# Minibinder variants against a Phyllobacterium AraC-type protein

The target is an AraC-type DNA-binding protein from Phyllobacterium, possibly a single domain of it. Its binding site consists of helices and loops, mostly near the C-terminus.

Target sequence: MIDDTALLFGSAPSHSGQMDEPKPASAGAVPAKSPSQQFAAAEDFIRNNLLQPINLSDIASAAGVNTRSLQRLFRKLKGVTPIKVLLDCRIEAARKIIENGDAMSVRELAARFHFANPGRFSKLYRETFACTPSQDIRLYRPVDAAEAD

Starting binder, 69 residues: SLTNAERRALIGSLKRQKDANTPISDELFAQLDAAKSGMDKREIKRQGIAVFERRAELAAMIKGIEALL

The two are predicted to dock like this:
């Protein structure tokens, strides 16, 4: 363990004290988990919280890492950001709702999954499935009794 | 085990298959708008679902291969 007081110099030795220096990751909190286990914990948290307004910090906490480490981990293992993974999982869950015939509107799905607006939801849906959510809602919606007549 | 050149060729082939399915959906929605019976509407919807599921499959395969480049 190296001295916390001195090396952490700019011009202010006390400044290089505890928190102005590279903050040591708490030795007791730095990972008991492997990178694979950290990634799995992040993914599990994402999948269990798709309808909750979670952010990057929440995902990092669930994995037991800081946000910088989380971003590096996802880039290395998936080639995408943790937020991109969250949004993709939300779009997949939204499609399952549509496929069950349970979707009422694009606006309501976008709100339920915490997209900023229906346009952003629809764009990602199209990029993922090569069709619009409105088209899929229309196809999967049951034929109602009035139409059957 | 595939080279990147082989991956790009496969992506090209899958994109051509996906593009061939695109005009069918416009026709199916026109048929759905024209349909008068619930039986006809259900059949047109079944056909549309099959087309869109195939397009989504192709899009997912393309995305998966692109991630390996």
């Amino acid at each position: 363990m190296i001295d916390d007081t001195a090396l952490l110099f700019g011009s202010a030795p006390s400044h290089s004290g505890q928190m102005d220096e590279p903050k040591p990751a708490s030795a007791g909190a730095v990972p008991a988990k492997s990178p694979s286990q950290q990634f799995a914990a992040a993914e599990d948290f994402i999948r269990n919280n798709l309808l909750q307004p979670i952010n990057l910090s929440d995902i990092a906490s669930a994995a037991g890492v800081n946000t910088r480490s989380l971003q590096r981990l996802f880039r290395k293992l998936k080639g995408v950001t943790p937020i991109k993974v969250l949004l993709d999982c939300r779009i997949e869950a939204a499609r399952k709702i549509i496929e069950n015939g349970d979707a009422m509107s694009v606006r309501e799905l976008a709100a339920r999954f915490h997209f900023a607006n229906p346009g952003r939801f629809s764009k990602l849906y199209r990029e993922t499935f090569a069709c619009t959510p409105s088209q899929d809602i229309r196809l999967y919606r049951p034929v109602d009794a009035a139409e059957a007549d | 085990s595939l080279t990147n050149a082989e991956r790009r060729a496969l992506i090209g082939s899958l994109k051509r298959q996906k593009d061939a399915n695109t005009p069918i959906s416009d026709e199916l929605f026109a048929q759905l708008d024209a349909a008068k019976s619930g039986m006809d509407k259900r059949e047109i919807k079944r056909q549309g679902i099959a087309v869109f599921e195939r397009r989504a499959e192709l899009a997912a395969m393309i995305k998966g291969i692109e991630a390996l480049l």

The binder's helix 1 meets target Q135, R138 and L139, while helix 2 runs along the site from E147 and V143 to F129. Each mutant is compared with the working design, meaning the best so far. All structures and binding outcomes here are computer predictions, not measurements.

## 1. R55V

Binder R55, in helix 2, rests against target A130 and hydrogen bonds to its backbone. Checked in silico, R55V looks like a large downgrade. The mutant cannot be placed reliably on the target. Losing the hydrogen bond may contribute, as may valine's poor fit in a helix.

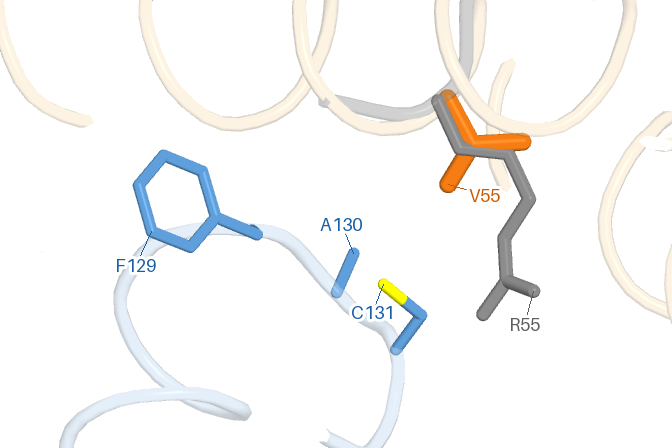
R55V laid onto the working design's pose, with the old side chain gray, the new one orange, and target F129, A130 and C131 blue. Each close-up shows one of several predicted models, with close polar atoms joined by dashes; only those that persist from model to model count as bonds in the text.

## 2. G48I

Binder G48, in helix 2, only grazes target L139. Built from the working design, the G48I mutant is predicted to be the weaker binder. No dependable bound structure emerges, and a plausible reason is that isoleucine needs more room than this position offers.

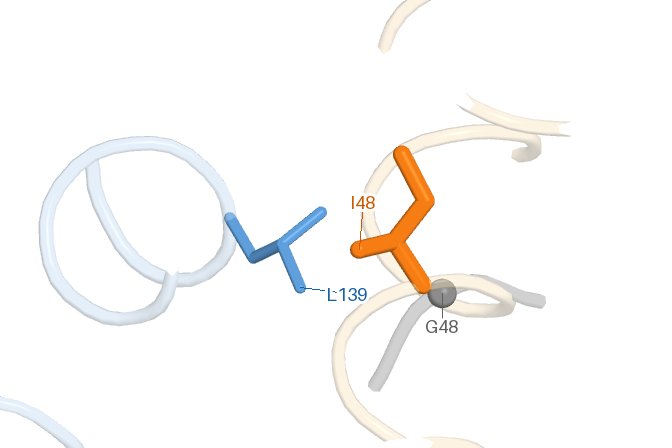
G48I overlaid on the working design's pose, beside target L139.

## 3. K45W

Binder K45, in helix 2, hydrogen bonds to the backbone of target R138 and R141 and lies against L139 and V143. Against the working design, K45W computes as far worse. Its binding geometry is uncertain. Tryptophan probably cannot replace a slender, flexible side chain that reaches two backbone carbonyls.

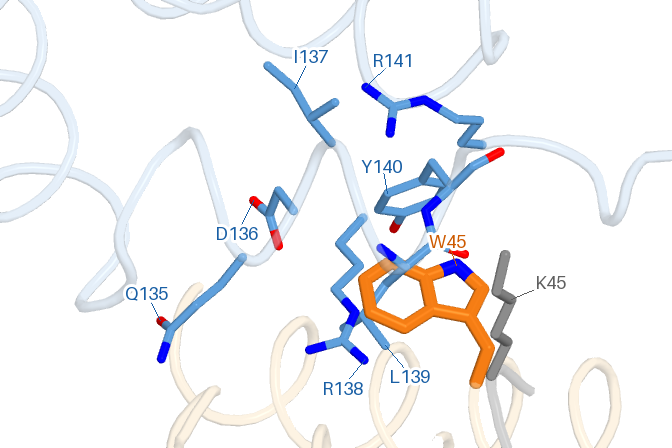
K45W superimposed on the working design's pose, with target Q135 through R141.

## 4. F29L

Binder F29, in helix 1, covers target Q135, R138 and L139. In silico, F29L looks like a major step down. The prediction settles on no convincing complex, suggesting that this version of the binder depends on the ring's broad surface.

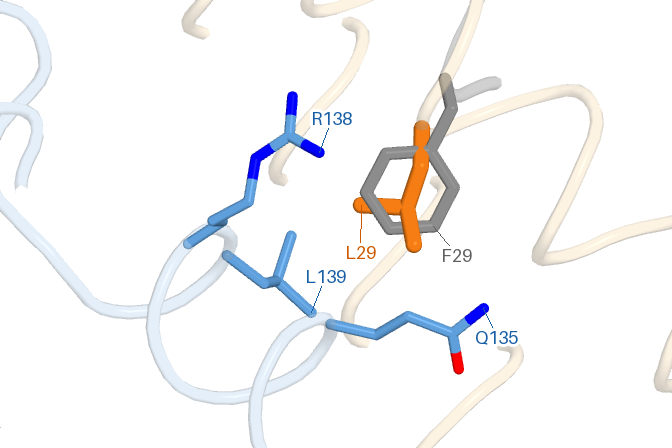
F29L with target Q135, R138 and L139.

## 5. E53K

Binder E53, in helix 2, hydrogen bonds to target Y140. The E53K mutant is predicted to bind far more strongly, and it becomes the working design. K53 only brushes target R95 and Y140, so its direct contacts do not explain the gain.

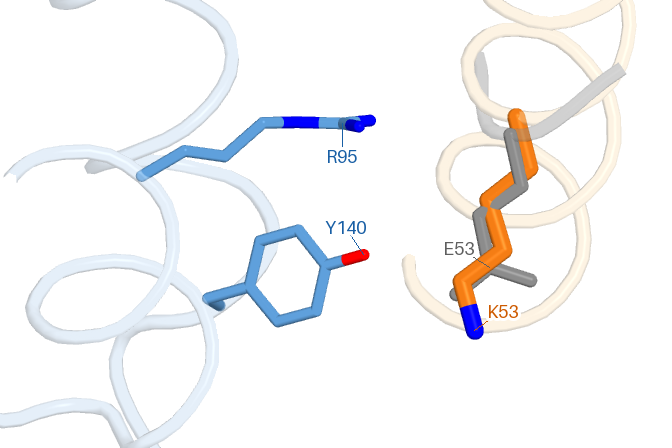
E53K with target R95 and Y140.

## 6. F29L with K53 present

F29L now goes into the binder carrying K53, where F29 still lies on target Q135, R138 and L139. The computed result is worse than the working design. L29 keeps Q135 and L139 but no longer reaches R138, which likely accounts for the cost.

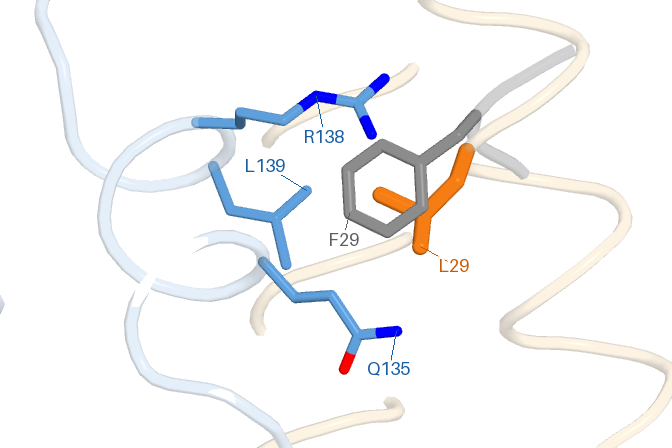
F29L beside target Q135, R138 and L139.

## 7. R55L

R55L replaces the binder arginine that touches target A130 and bonds to its backbone. Checked in silico, it looks like a wash, and R55 stays. L55 makes only glancing contact with target F129 and A130, so the hydrogen bond seems dispensable here. Leucine suits helices better than valine does, but this binder also carries K53, and either difference could explain the contrast with R55V.

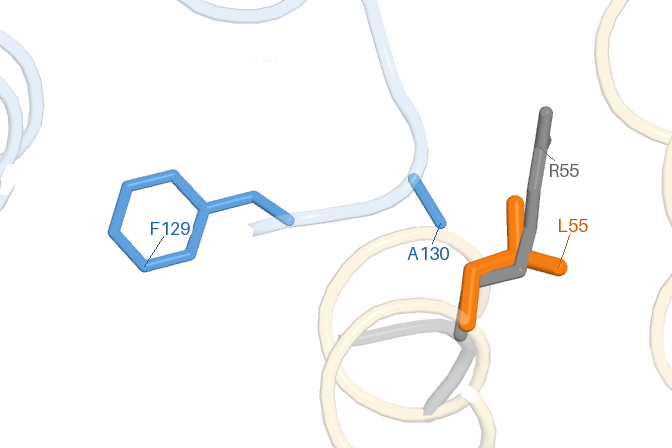
R55L with target F129 and A130.

## 8. K45R

K45R keeps the charge of the binder lysine that bonds to the backbone of target R138 and R141. This mutant is modelled as a much weaker binder than the working design. R45 retains only the contact with target L139, losing V143 and both hydrogen bonds. Together with K45W, this suggests that lysine's shape and reach matter, and that positive charge alone is insufficient.

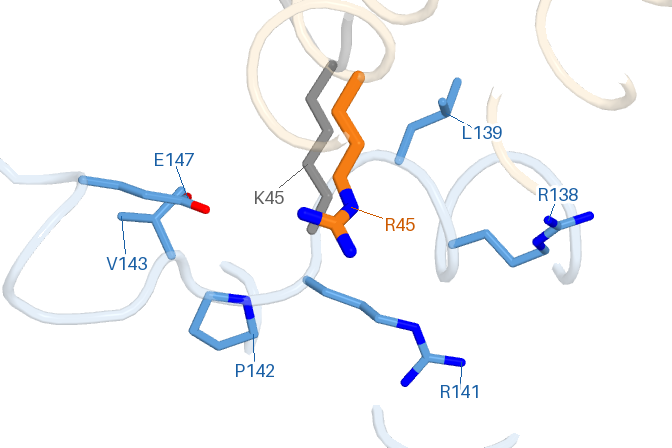
K45R with target R138, L139, R141, P142, V143 and E147.

## 9. F52N

Binder F52, in helix 2, sits against target C131, Q135 and L139. F52N computes as better and joins E53K in the working design. N52 keeps C131 and adds a hydrogen bond to target D136. Elsewhere, binder K18 picks up contact with target A130, and binder L32 with target R138. A small amide probably suits the nearby aspartate better than a ring does, and may let helix 1 settle closer.

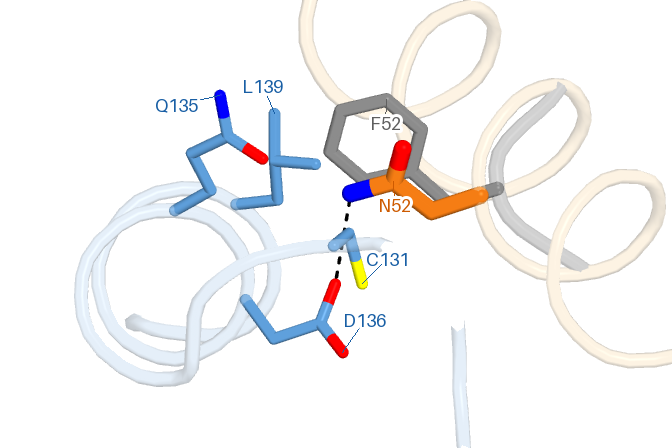
F52N with target C131, Q135, D136 and L139.

## 10. F29L with N52 and K53 present

In the new working design, binder F29 again spans target Q135, R138 and L139. In silico, F29L looks about even, and F29 is retained. L29 touches Q135 and L139, while neither it nor binder L32 reaches R138. The mutation has cost less in each successive background, perhaps because a better interface elsewhere reduces reliance on the ring.

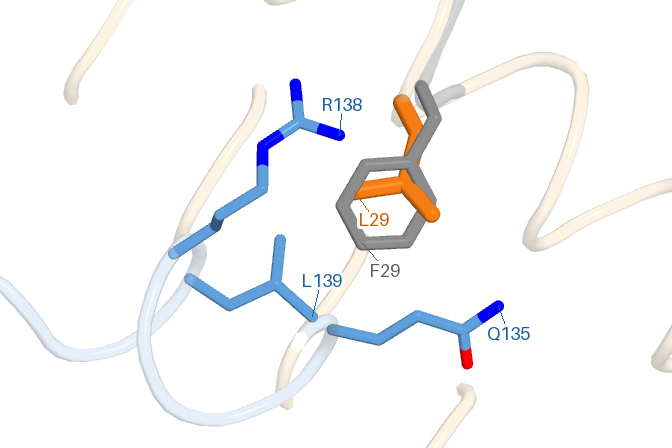
F29L near target Q135, R138 and L139.

## 11. G48W

G48W puts the largest side chain where the binder's glycine just skims target L139. The mutant is predicted to bind far more weakly than the working design. It has no trustworthy placement on the target. As with isoleucine, crowding is the likely cause.

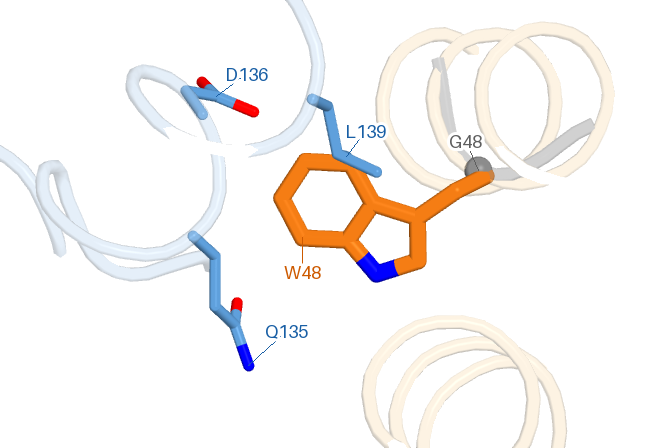
G48W laid onto the working design's pose, with target Q135, D136 and L139.

## 12. K41E

Binder K41, in helix 2, forms a salt bridge with target E147. Reversing its charge with K41E computes as roughly equivalent, so K41 stays. E41 gives up the bridge and rests on target V143. The charge pair may be worth little, as is common for exposed ones, or the new contact may offset it.

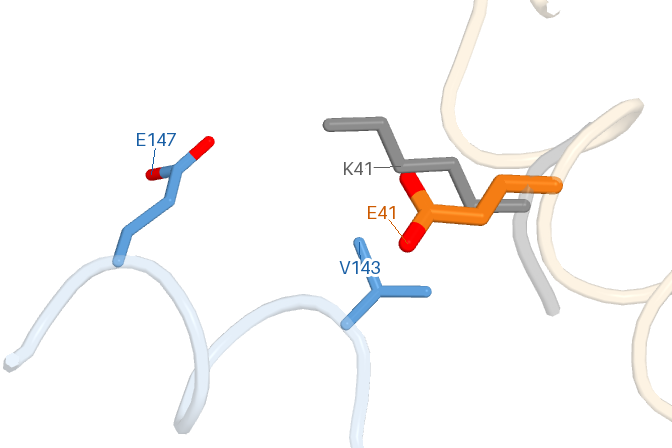
K41E with target V143 and E147.

## 13. R42E

Binder R42, also in helix 2, leans on target V143. Checked in silico, R42E makes little difference and is not carried forward. E42 touches the same valine, which suggests that the contact uses the side chain's carbon stem, whatever the charge at its tip.

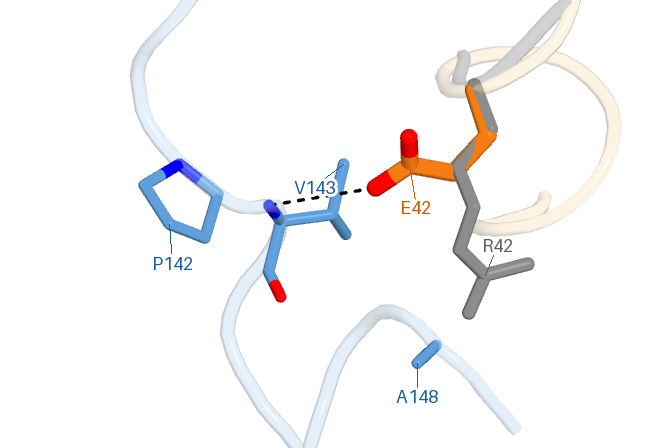
R42E with target P142, V143 and A148.

## 14. K41R

K41R lengthens the binder side chain paired with target E147 while keeping it positive. Relative to the working design, the mutant is expected to be much the weaker binder. R41 preserves the salt bridge, but contacts shift farther along the helix. Binder N52 leaves target C131, touches L139 and hydrogen bonds to R95 and Y140, while binder A56 loses its packing against target F129. That rearrangement may be the cost, though the local contacts do not show why arginine would cause it.

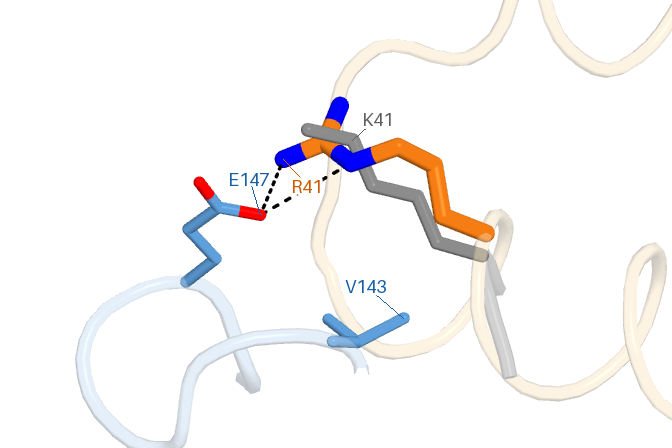
K41R with target V143 and E147.

## 15. A56F

Binder A56, in helix 2, nestles against target F129, and their backbones share a hydrogen bond. A56F computes as worse than the working design. F56 reaches target R95, E99 and F129, but the backbone bond disappears and binder N52 loses target C131. The ring probably props the helix away from the site.

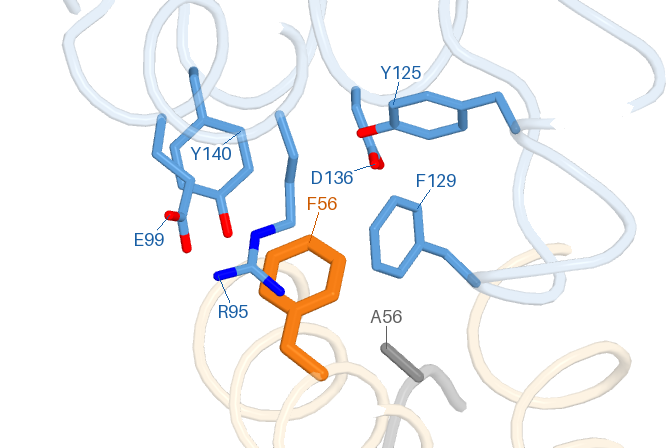
A56F with target R95, E99, Y125, F129, D136 and Y140.

## 16. G48Y

G48Y adds a ring with a polar tip where binder G48 lightly meets target L139. In silico, it looks like a severe downgrade. The complex cannot be modelled with confidence. Isoleucine, tryptophan and tyrosine all fare poorly here, consistent with a shortage of space.

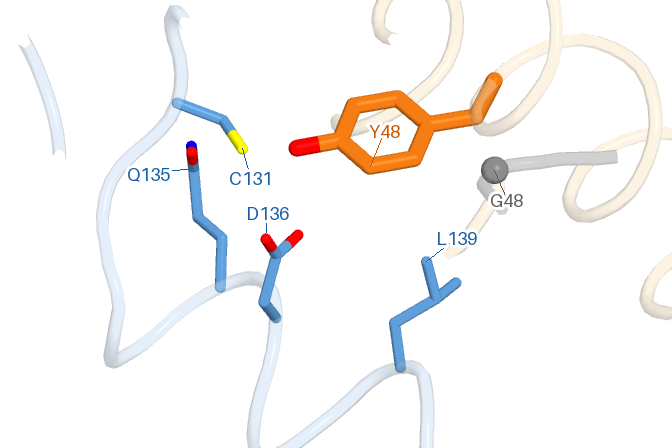
G48Y overlaid on the working design's pose, with target C131, Q135, D136 and L139.

## 17. K18I

Binder K18, in helix 1, lies against target A130. The K18I mutant is predicted to be the stronger binder and becomes the working design. I18 touches the same residue. A nonpolar side chain is plausibly a better partner for alanine's methyl group than a flexible, charged one.

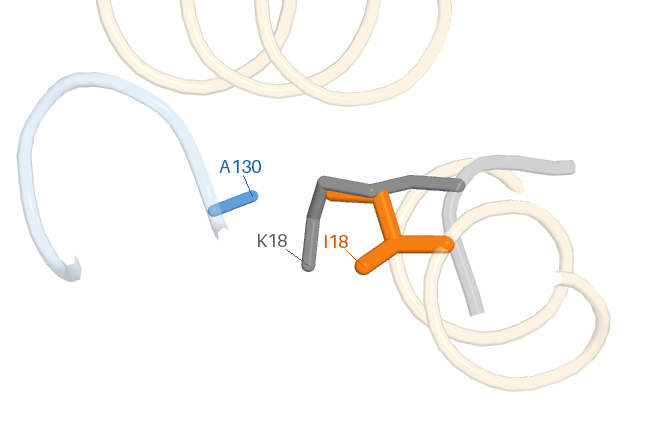
K18I with target A130.

## The best design and what the target favors

The best design carries K18I, F52N and E53K. It is predicted to bind far better than the start, with a confidently modelled interface.

Final binder: SLTNAERRALIGSLKRQIDANTPISDELFAQLDAAKSGMDKREIKRQGIAVNKRRAELAAMIKGIEALL

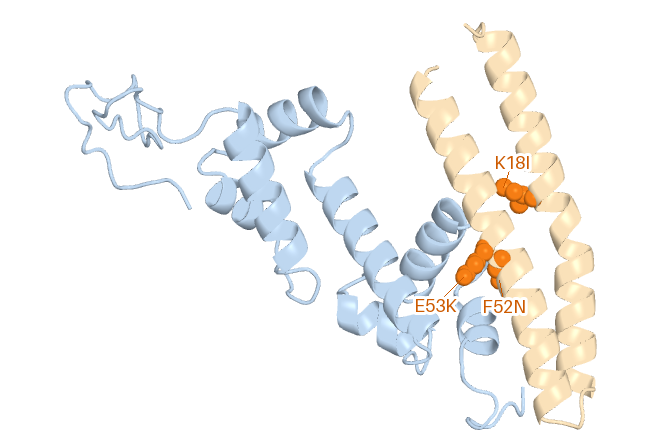
The whole final complex, with the target pale blue, the binder pale orange, and side chains that differ from the start as orange spheres.

The predictions favor a binder whose helix 2 lies close along the target. The clearest requirements are lysine at binder position 45, bonding to the backbone of target R138 and R141, and little bulk at binder positions 48 and 56, where glycine and alanine beat the larger residues tried. They also prefer asparagine at 52 to pair with target D136, nonpolar isoleucine at 18 against target A130, and lysine over glutamate at 53, for reasons the contacts leave open.

Around target R138 and L139, phenylalanine is the safer choice at binder position 29, though leucine matches it once N52 and K53 are present. Binder L32 and I49 add packing there and D33 forms a salt bridge with R138, but these positions are untested. Binder positions 41 and 42 each tolerate glutamate, and 55 tolerates leucine with K53 present.

The predictions argue against bulky side chains at binder positions 48 and 56, replacing K45, and valine at 55, at least in the starting binder. They also warn against treating lysine and arginine as interchangeable, since that swap sharply weakens predicted binding at both 41 and 45.